# A helical minibinder against the Stage 0 sporulation protein A homolog

The starting design was a 79-residue minibinder that laid its first and third helices against a mostly helical surface of the Stage 0 sporulation protein A homolog from Bacillota. All structures and binding effects described here were computed, not measured.

Target sequence: MKGKILVCDDEKEILEILELYLEKEGYEIIKAKDGLDGIEKIKENTDIDLAILDIMMPRADGYKVVKEIRKLYTMPIIMLSAKNQDADKILGLDLGADDYISKPFNPLEVVARVNAQIRRSNSLISDEEKEQVISIGDIKLDSYNVQVVVRDEEIELTSIEYGILKYLMQNSGRILTKNQIFEAVWNEQFLSGDNTIMVHISRLREKIEEDSRNPVYLKTVRGLGYKFEKKVK

Starting binder: SEEIFRMFEKILRLLRRYNAQGGTDFSRLIRRTEALRREAEREIRESGRPSGRLYAAFRELMREVAAAVLAERERRRAQ

Backbone model:
Amino acid sequence: MKGKILVCDDEKEILEILELYLEKEGYEIIKAKDGLDGIEKIKENTDIDLAILDIMMPRADGYKVVKEIRKLYTMPIIMLSAKNQDADKILGLDLGADDYISKPFNPLEVVARVNAQIRRSNSLISDEEKEQVISIGDIKLDSYNVQVVVRDEEIELTSIEYGILKYLMQNSGRILTKNQIFEAVWNEQFLSGDNTIMVHISRLREKIEEDSRNPVYLKTVRGLGYKFEKKVK
Amino acid sequence: SEEIFRMFEKILRLLRRYNAQGGTDFSRLIRRTEALRREAEREIRESGRPSGRLYAAFRELMREVAAAVLAERERRRAQ
Repeated sequence: MKGKILVCDDEKEILEILELYLEKEGYEIIKAKDGLDGIEKIKENTDIDLAILDIMMPRADGYKVVKEIRKLYTMPIIMLSAKNQDADKILGLDLGADDYISKPFNPLEVVARVNAQIRRSNSLISDEEKEQVISIGDIKLDSYNVQVVVRDEEIELTSIEYGILKYLMQNSGRILTKNQIFEAVWNEQFLSGDNTIMVHISRLREKIEEDSRNPVYLKTVRGLGYKFEKKVK
Repeated sequence: SEEIFRMFEKILRLLRRYNAQGGTDFSRLIRRTEALRREAEREIRESGRPSGRLYAAFRELMREVAAAVLAERERRRAQ
């Protein structure tokens, strides 16, 4: 079994087609028919590796489900979004989703994104990585244990957030473009016009900065990219 | 090997359920799924595993099933 995936959508055709395609890939599927059912399934199952969530559902929308998952877990979350709903995509990512897929979708695209997210999650503990502890100011990143401590408290990051933090800290002092960050963390070719990086940077700031609106570690260099500061105190 | 037959059974259950509902006619896809399952049975009996050609045909079947089921979704949304 390759992993356990929650699929939450109020359209049974979508649930059944996604189940069919994902089971073919070796995944176990938990289906939820609306947002409340999805929340219940999250509470009942502690071993879910990834969630696919529709945004527009009766009783509890996908945003509420994202918030509930993020109270308990850091697993990858992929949102299913209606075409031309940029505000909905940004809100979902801001609340903690990792990626999105526009409807109408190709089931093979969903499979490819699920595989990529699961592969990235597994690669965080790769035997190829040397034991490496990076400390900058109040932030300590232990790549062997996949552990981050900020101001003496262990914090939980999603796999994307951890990957971004690690890449930035490994290259502290350098300006890194969105292209460089995307390719390093997603292991994929950057697609112009995707603002996913900006939302993940914002979420990461909320977790590592004392005041996310006045960052001292993770700086934006306008027009160029992002930089992780070497000196703090 | 047993995973592909589990998939055939799941596809057939899905198609038969939608066919019974009276919208889109799924009979052709049902027959194609049954035929492909029989070919998989033969190949496993003869060679121990399904051929690459069989897997390609299975992927094509999956695409047609998805297209038909999602078209039924669109019909229902229009009502």

Binder Met7, Ile11, Met62, Ala66 and Val69 covered a hydrophobic patch formed by target Ile17, Leu20 and Tyr21. Around it, binder lysine and arginine side chains paired with target Glu11, Glu13, Glu16, Glu19 and Glu23, while binder Phe58 rested against target Lys24.

## 1. Arg59 to Asp

The binder was altered by replacing Arg59 with Asp, and its predicted grip on the target tightened. In helix 3, the arginine had only grazed target Lys24, whereas the aspartate formed a salt bridge with it. Exchanging a like charge for an opposite one probably explained the gain. This design became the parent sequence.

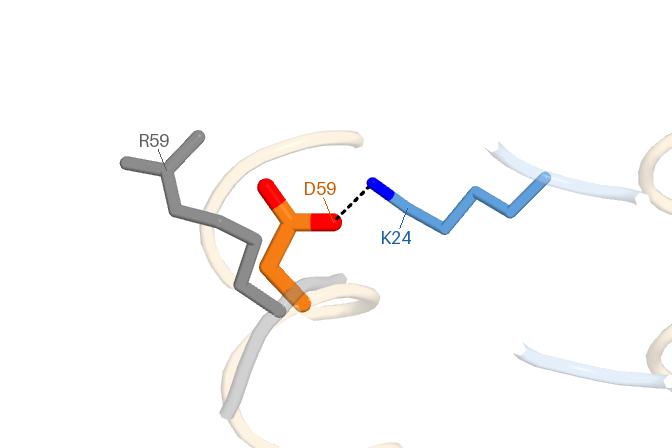
Arg59 to Asp beside target Lys24, with the old side chain gray, the new one orange and target residues blue. These views use one predicted model apiece and draw its polar contacts as dashes; the text follows the consensus of the predictions, so the two can differ.

## 2. Arg73 to Tyr

With Arg73 to Tyr in place in helix 3, modelled binding was about the same as for the parent sequence. The tyrosine lay against target Glu11, Glu13 and Ile14, giving up a salt bridge to Glu11 but removing a positive charge near target Lys103. Binder Arg76 also took over from Arg77 in pairing with Glu11. These effects may have cancelled, and the replacement was not kept.

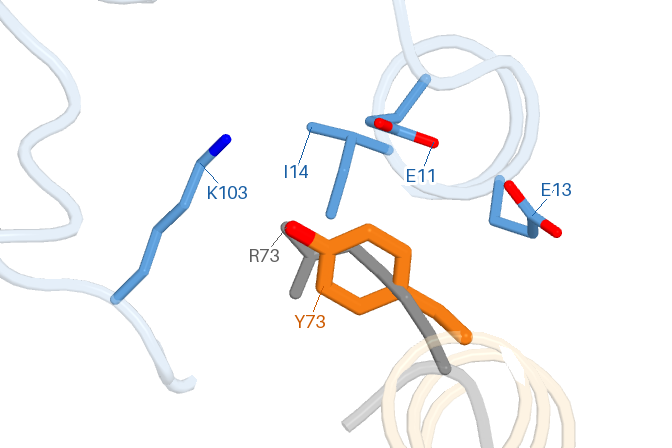
Arg73 to Tyr with target Glu11, Glu13, Ile14 and Lys103.

## 3. Leu14 to Lys

When Leu14 was changed to Lys, predicted recognition of the target deteriorated. This helix 1 position kept its contact with target Glu16, reached Leu20 and gained a salt bridge to Glu19, but its new charge sat near target Lys31. Repulsion, or the cost of partly burying a charge, may have outweighed the bridge. Leu14 stayed.

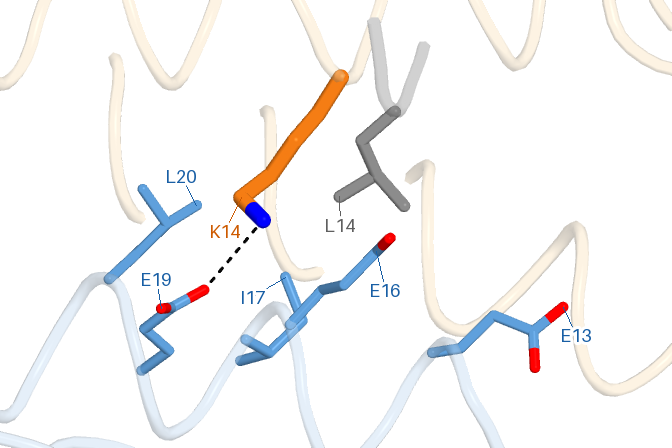
Leu14 to Lys with target Glu13, Glu16, Ile17, Glu19 and Leu20.

## 4. Leu14 to Trp and Ala66 to Ile

Introduced into the parent sequence, Leu14 to Trp and Ala66 to Ile produced a large loss in predicted binding. Leu14 had touched target Glu16, and Ala66 in helix 3 had nestled against target Ile17 and Tyr21. The variant could not be placed reliably on the target. Crowding was a plausible cause, but neither replacement could be blamed alone, and both were dropped.

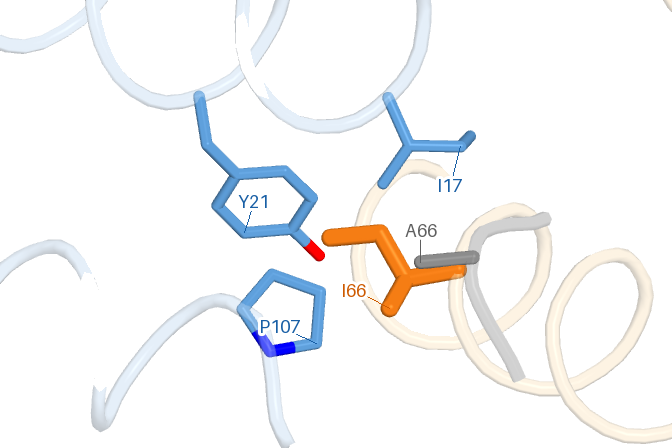
Ala66 to Ile, overlaid on the parent's pose, with target Ile17, Tyr21 and Pro107.

## 5. Leu14 to Gly

As for Leu14 to Gly, this design was predicted to bind far more loosely, and no dependable bound arrangement emerged. Glycine removed the side chain that had met target Glu16, and may also have destabilized helix 1. The parent sequence was retained.

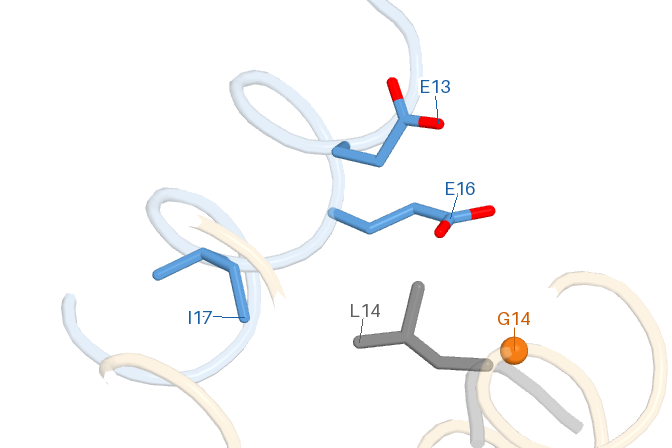
Leu14 to Gly with target Glu13, Glu16 and Ile17.

## 6. Val69 to Ile

Replacing Val69 with Ile left the binder's computed grip as it was. Both side chains reached from helix 3 to target Glu13 and Ile17, so the extra carbon apparently fitted without adding anything useful. Valine was kept.

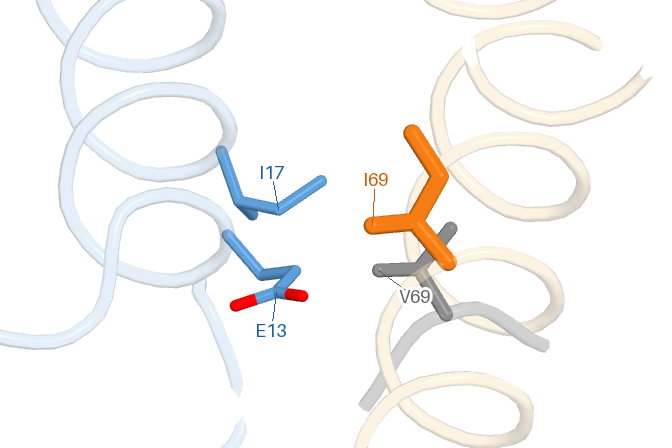
Val69 to Ile with target Glu13 and Ile17.

## 7. Tyr18 to Leu

With Tyr18 to Leu in place, predicted binding was stronger than for the parent sequence. Leucine preserved the contact with target Glu13, and neighbouring binder Arg17 gained a salt bridge to that glutamate. The smaller residue may have made room for the arginine, or better supported helix 1. The replacement was carried forward.

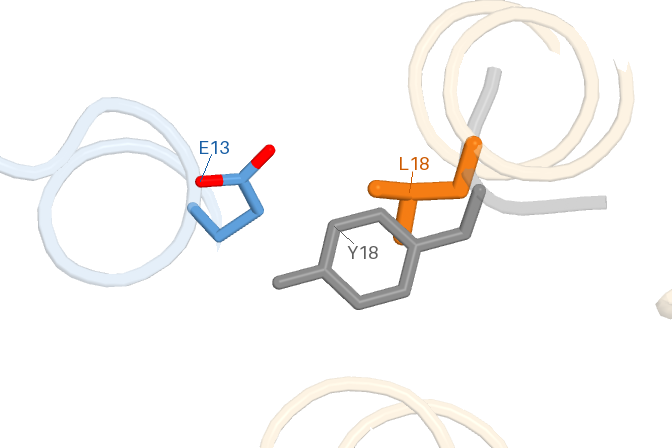
Tyr18 to Leu beside target Glu13.

## 8. Arg73 to Pro

When Arg73 was changed to Pro, modelled recognition continued essentially unaltered. Proline touched target Glu11 and Glu13 without the arginine's salt bridge, and binder Arg17 lost its bridge to Glu13. Meanwhile, binder Leu70 gained contacts with target Ile14, Ile17 and Phe105, perhaps offsetting these losses and proline's usual strain on a helix. The replacement was not adopted.

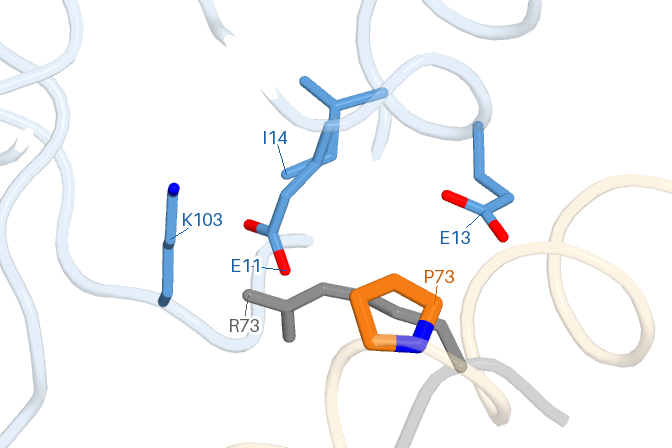
Arg73 to Pro with target Glu11, Glu13, Ile14 and Lys103.

## 9. Met7 to Val

Introduced into helix 1, Met7 to Val produced a large loss in computed binding. Methionine had lain across target Leu20 and Lys24, while valine only brushed Leu20. The short, branched side chain probably could not span the gap, and Met7 remained.

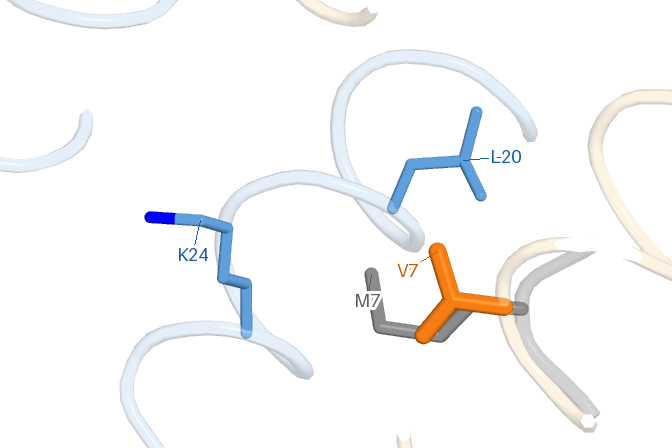
Met7 to Val with target Leu20 and Lys24.

## 10. Met7 to Gln

In the case of Met7 to Gln, the binder was predicted to hold the target more loosely. Glutamine made only glancing contact with target Leu20 and Lys24, and binder Arg73 shifted toward target Glu13. Together with the valine result, this suggested that position 7 needed both reach and hydrophobic character. Methionine again stayed.

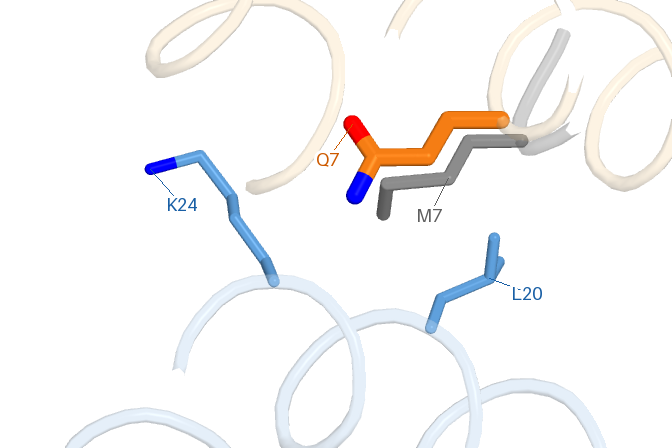
Met7 to Gln with target Leu20 and Lys24.

## 11. Lys10 to Tyr

The binder was altered by Lys10 to Tyr, which greatly loosened its predicted grip. From helix 1, lysine had formed salt bridges with target Glu19 and Glu23 and touched Leu20. Tyrosine contacted target Glu16 and hydrogen-bonded to Glu19, apparently a poor substitute for a positive charge between acidic residues. It was discarded.

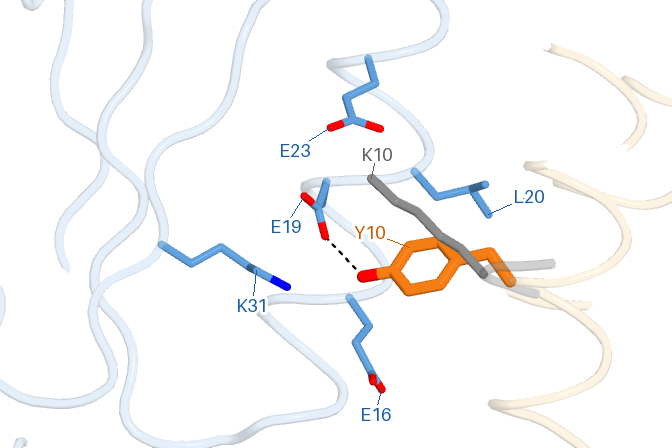
Lys10 to Tyr with target Glu16, Glu19, Leu20, Glu23 and Lys31.

## 12. Ala56 to Ser

With Ala56 to Ser in place, expected binding roughly matched that of the parent sequence. Neither residue at this helix 3 position made lasting contact with the target, which likely explained the indifference. Alanine was retained.

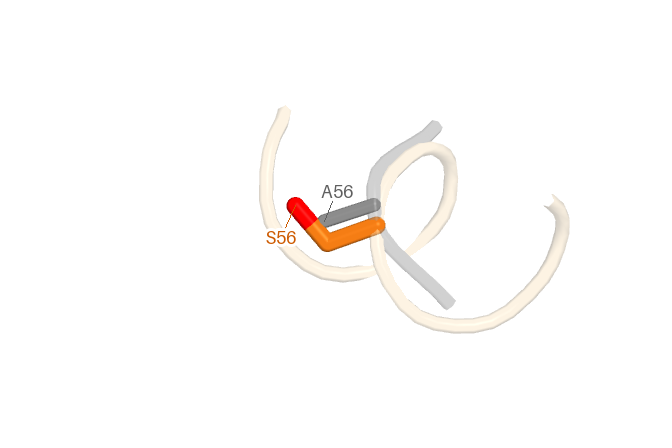
Ala56 to Ser, with no target residue near enough to be drawn.

## 13. Phe58 to Glu and Asp59 to Gln

When Phe58 to Glu and Asp59 to Gln were made together, predicted recognition deteriorated. The salt bridge to target Lys24 moved from binder position 59 to 58, and the aromatic contact with that lysine disappeared. Binder Met7 also lost its hold on target Leu20 and Lys24. Reduced nonpolar contact may have been responsible, though the replacements were not tested separately. Neither was kept.

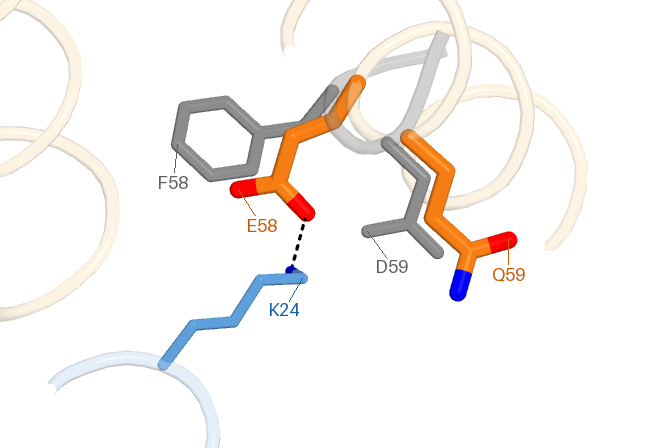
Phe58 to Glu and Asp59 to Gln around target Lys24.

## 14. Met62 to Glu

Introduced into helix 3, Met62 to Glu produced a large loss in modelled binding. Glutamate still lay against target Leu20 and Tyr21 and added a salt bridge to Lys24. However, backbone hydrogen bonds linking binder positions 62 and 63 to Tyr21 vanished, as did binder Phe58's contact with Lys24. A charge on this hydrophobic patch was probably costly, and Met62 stayed.

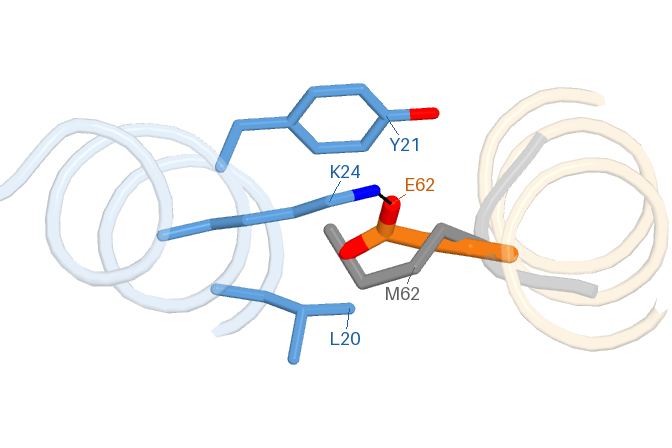
Met62 to Glu with target Leu20, Tyr21 and Lys24.

## 15. Arg6 to Lys

As for Arg6 to Lys, the design was predicted to bind much like the parent sequence. The charge in helix 1 was conserved, and neither side chain engaged the target consistently. The replacement was set aside.

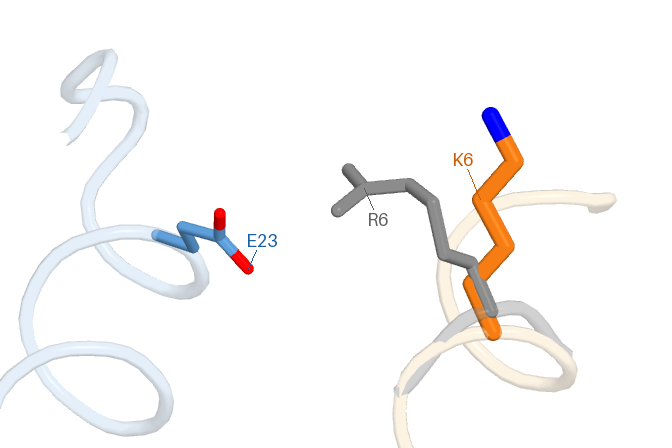
Arg6 to Lys with target Glu23.

## 16. Glu3 to Phe and Arg63 to Asp

The binder was altered by Glu3 to Phe and Arg63 to Asp, and its computed grip tightened. In helix 1, Glu3 had lacked a regular partner, whereas phenylalanine settled against target Glu23 and Lys24. In helix 3, Asp63 kept the backbone hydrogen bond with target Tyr21 and added further hydrogen bonding to it. Either or both could have supplied the gain, and both entered the parent sequence.

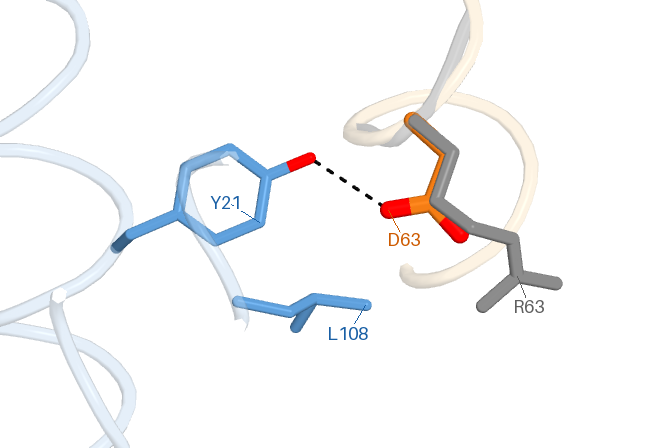
Arg63 to Asp with target Tyr21 and Leu108.

## 17. Phe3 to Trp and Leu70 to Tyr

With Phe3 to Trp and Leu70 to Tyr in place, predicted binding was weaker than for the parent sequence. Tryptophan held on to target Lys24 but not Glu23. In helix 3, tyrosine traded target Pro107 for Ile14, Pro104 and Phe105, while binder Glu74 lost contact with Pro104. These mixed changes did not clearly explain the loss or single out either replacement, and both were dropped.

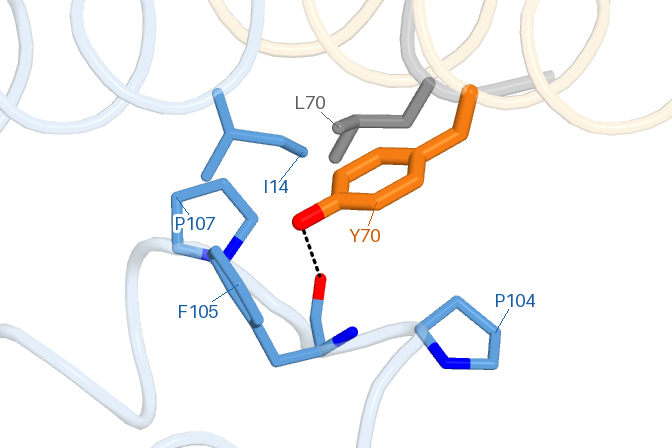
Leu70 to Tyr with target Ile14, Pro104, Phe105 and Pro107.

## 18. Ile11 to Tyr

When Ile11 in helix 1 was changed to Tyr, modelled recognition deteriorated sharply. Tyrosine still met target Leu20, but binder Lys10, Phe58 and Met62 lost close packing with target Glu19, Lys24 and Leu20, respectively. The bulky ring probably wedged its neighbours away from the surface. Ile11 was retained.

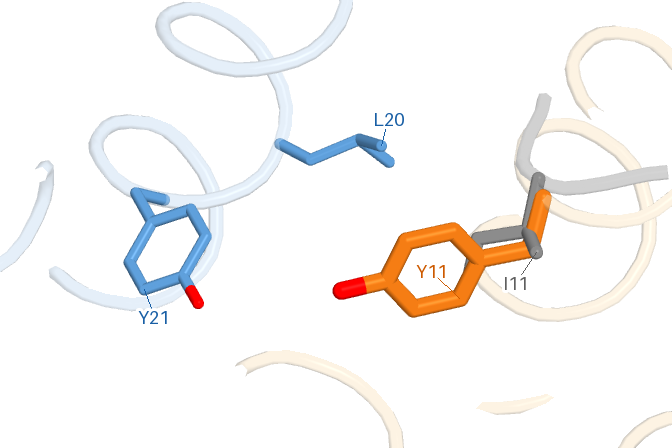
Ile11 to Tyr with target Leu20 and Tyr21.

## The final binder

Design 16 was the best overall, with far stronger predicted binding than the start. It carried Glu3 to Phe, Tyr18 to Leu, Arg59 to Asp and Arg63 to Asp, and its interface was modelled with confidence.

Final sequence: SEFIFRMFEKILRLLRRLNAQGGTDFSRLIRRTEALRREAEREIRESGRPSGRLYAAFDELMDEVAAAVLAERERRRAQ

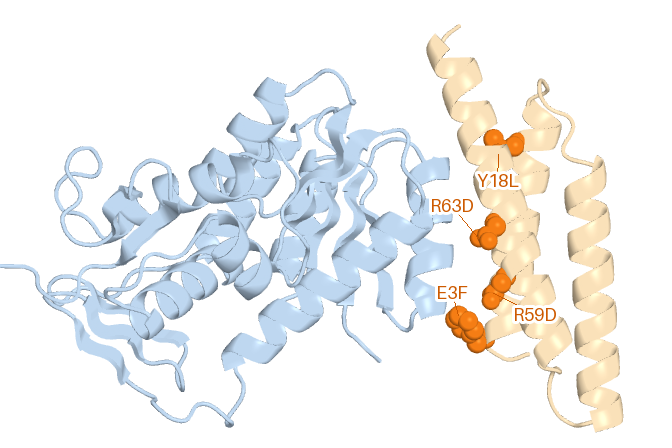
The final complex, with the target pale blue, the binder pale orange and side chains that differ from the start as orange spheres.

## What this target wants from a binder

The predictions favored a closely fitted hydrophobic centre, with binder Met7, Ile11 and Met62 around target Leu20, and Leu14 alongside. Around that centre they favored complementary charges: binder Lys10 between target Glu19 and Glu23, and binder Asp59 facing target Lys24. Leucine was preferred to tyrosine at binder position 18, and Phe3 with Asp63 helped as a pair. Binder Phe58, Ala66 and Leu70 seemed worth keeping, although each was only changed alongside another residue. Positions 6, 56, 69 and 73 tolerated the replacements tried.

The predictions disfavored shortening the central side chains, making them polar or charged, crowding them with large rings, or removing the charge at position 10. A new salt bridge did not make up for giving away a well-placed hydrophobic residue.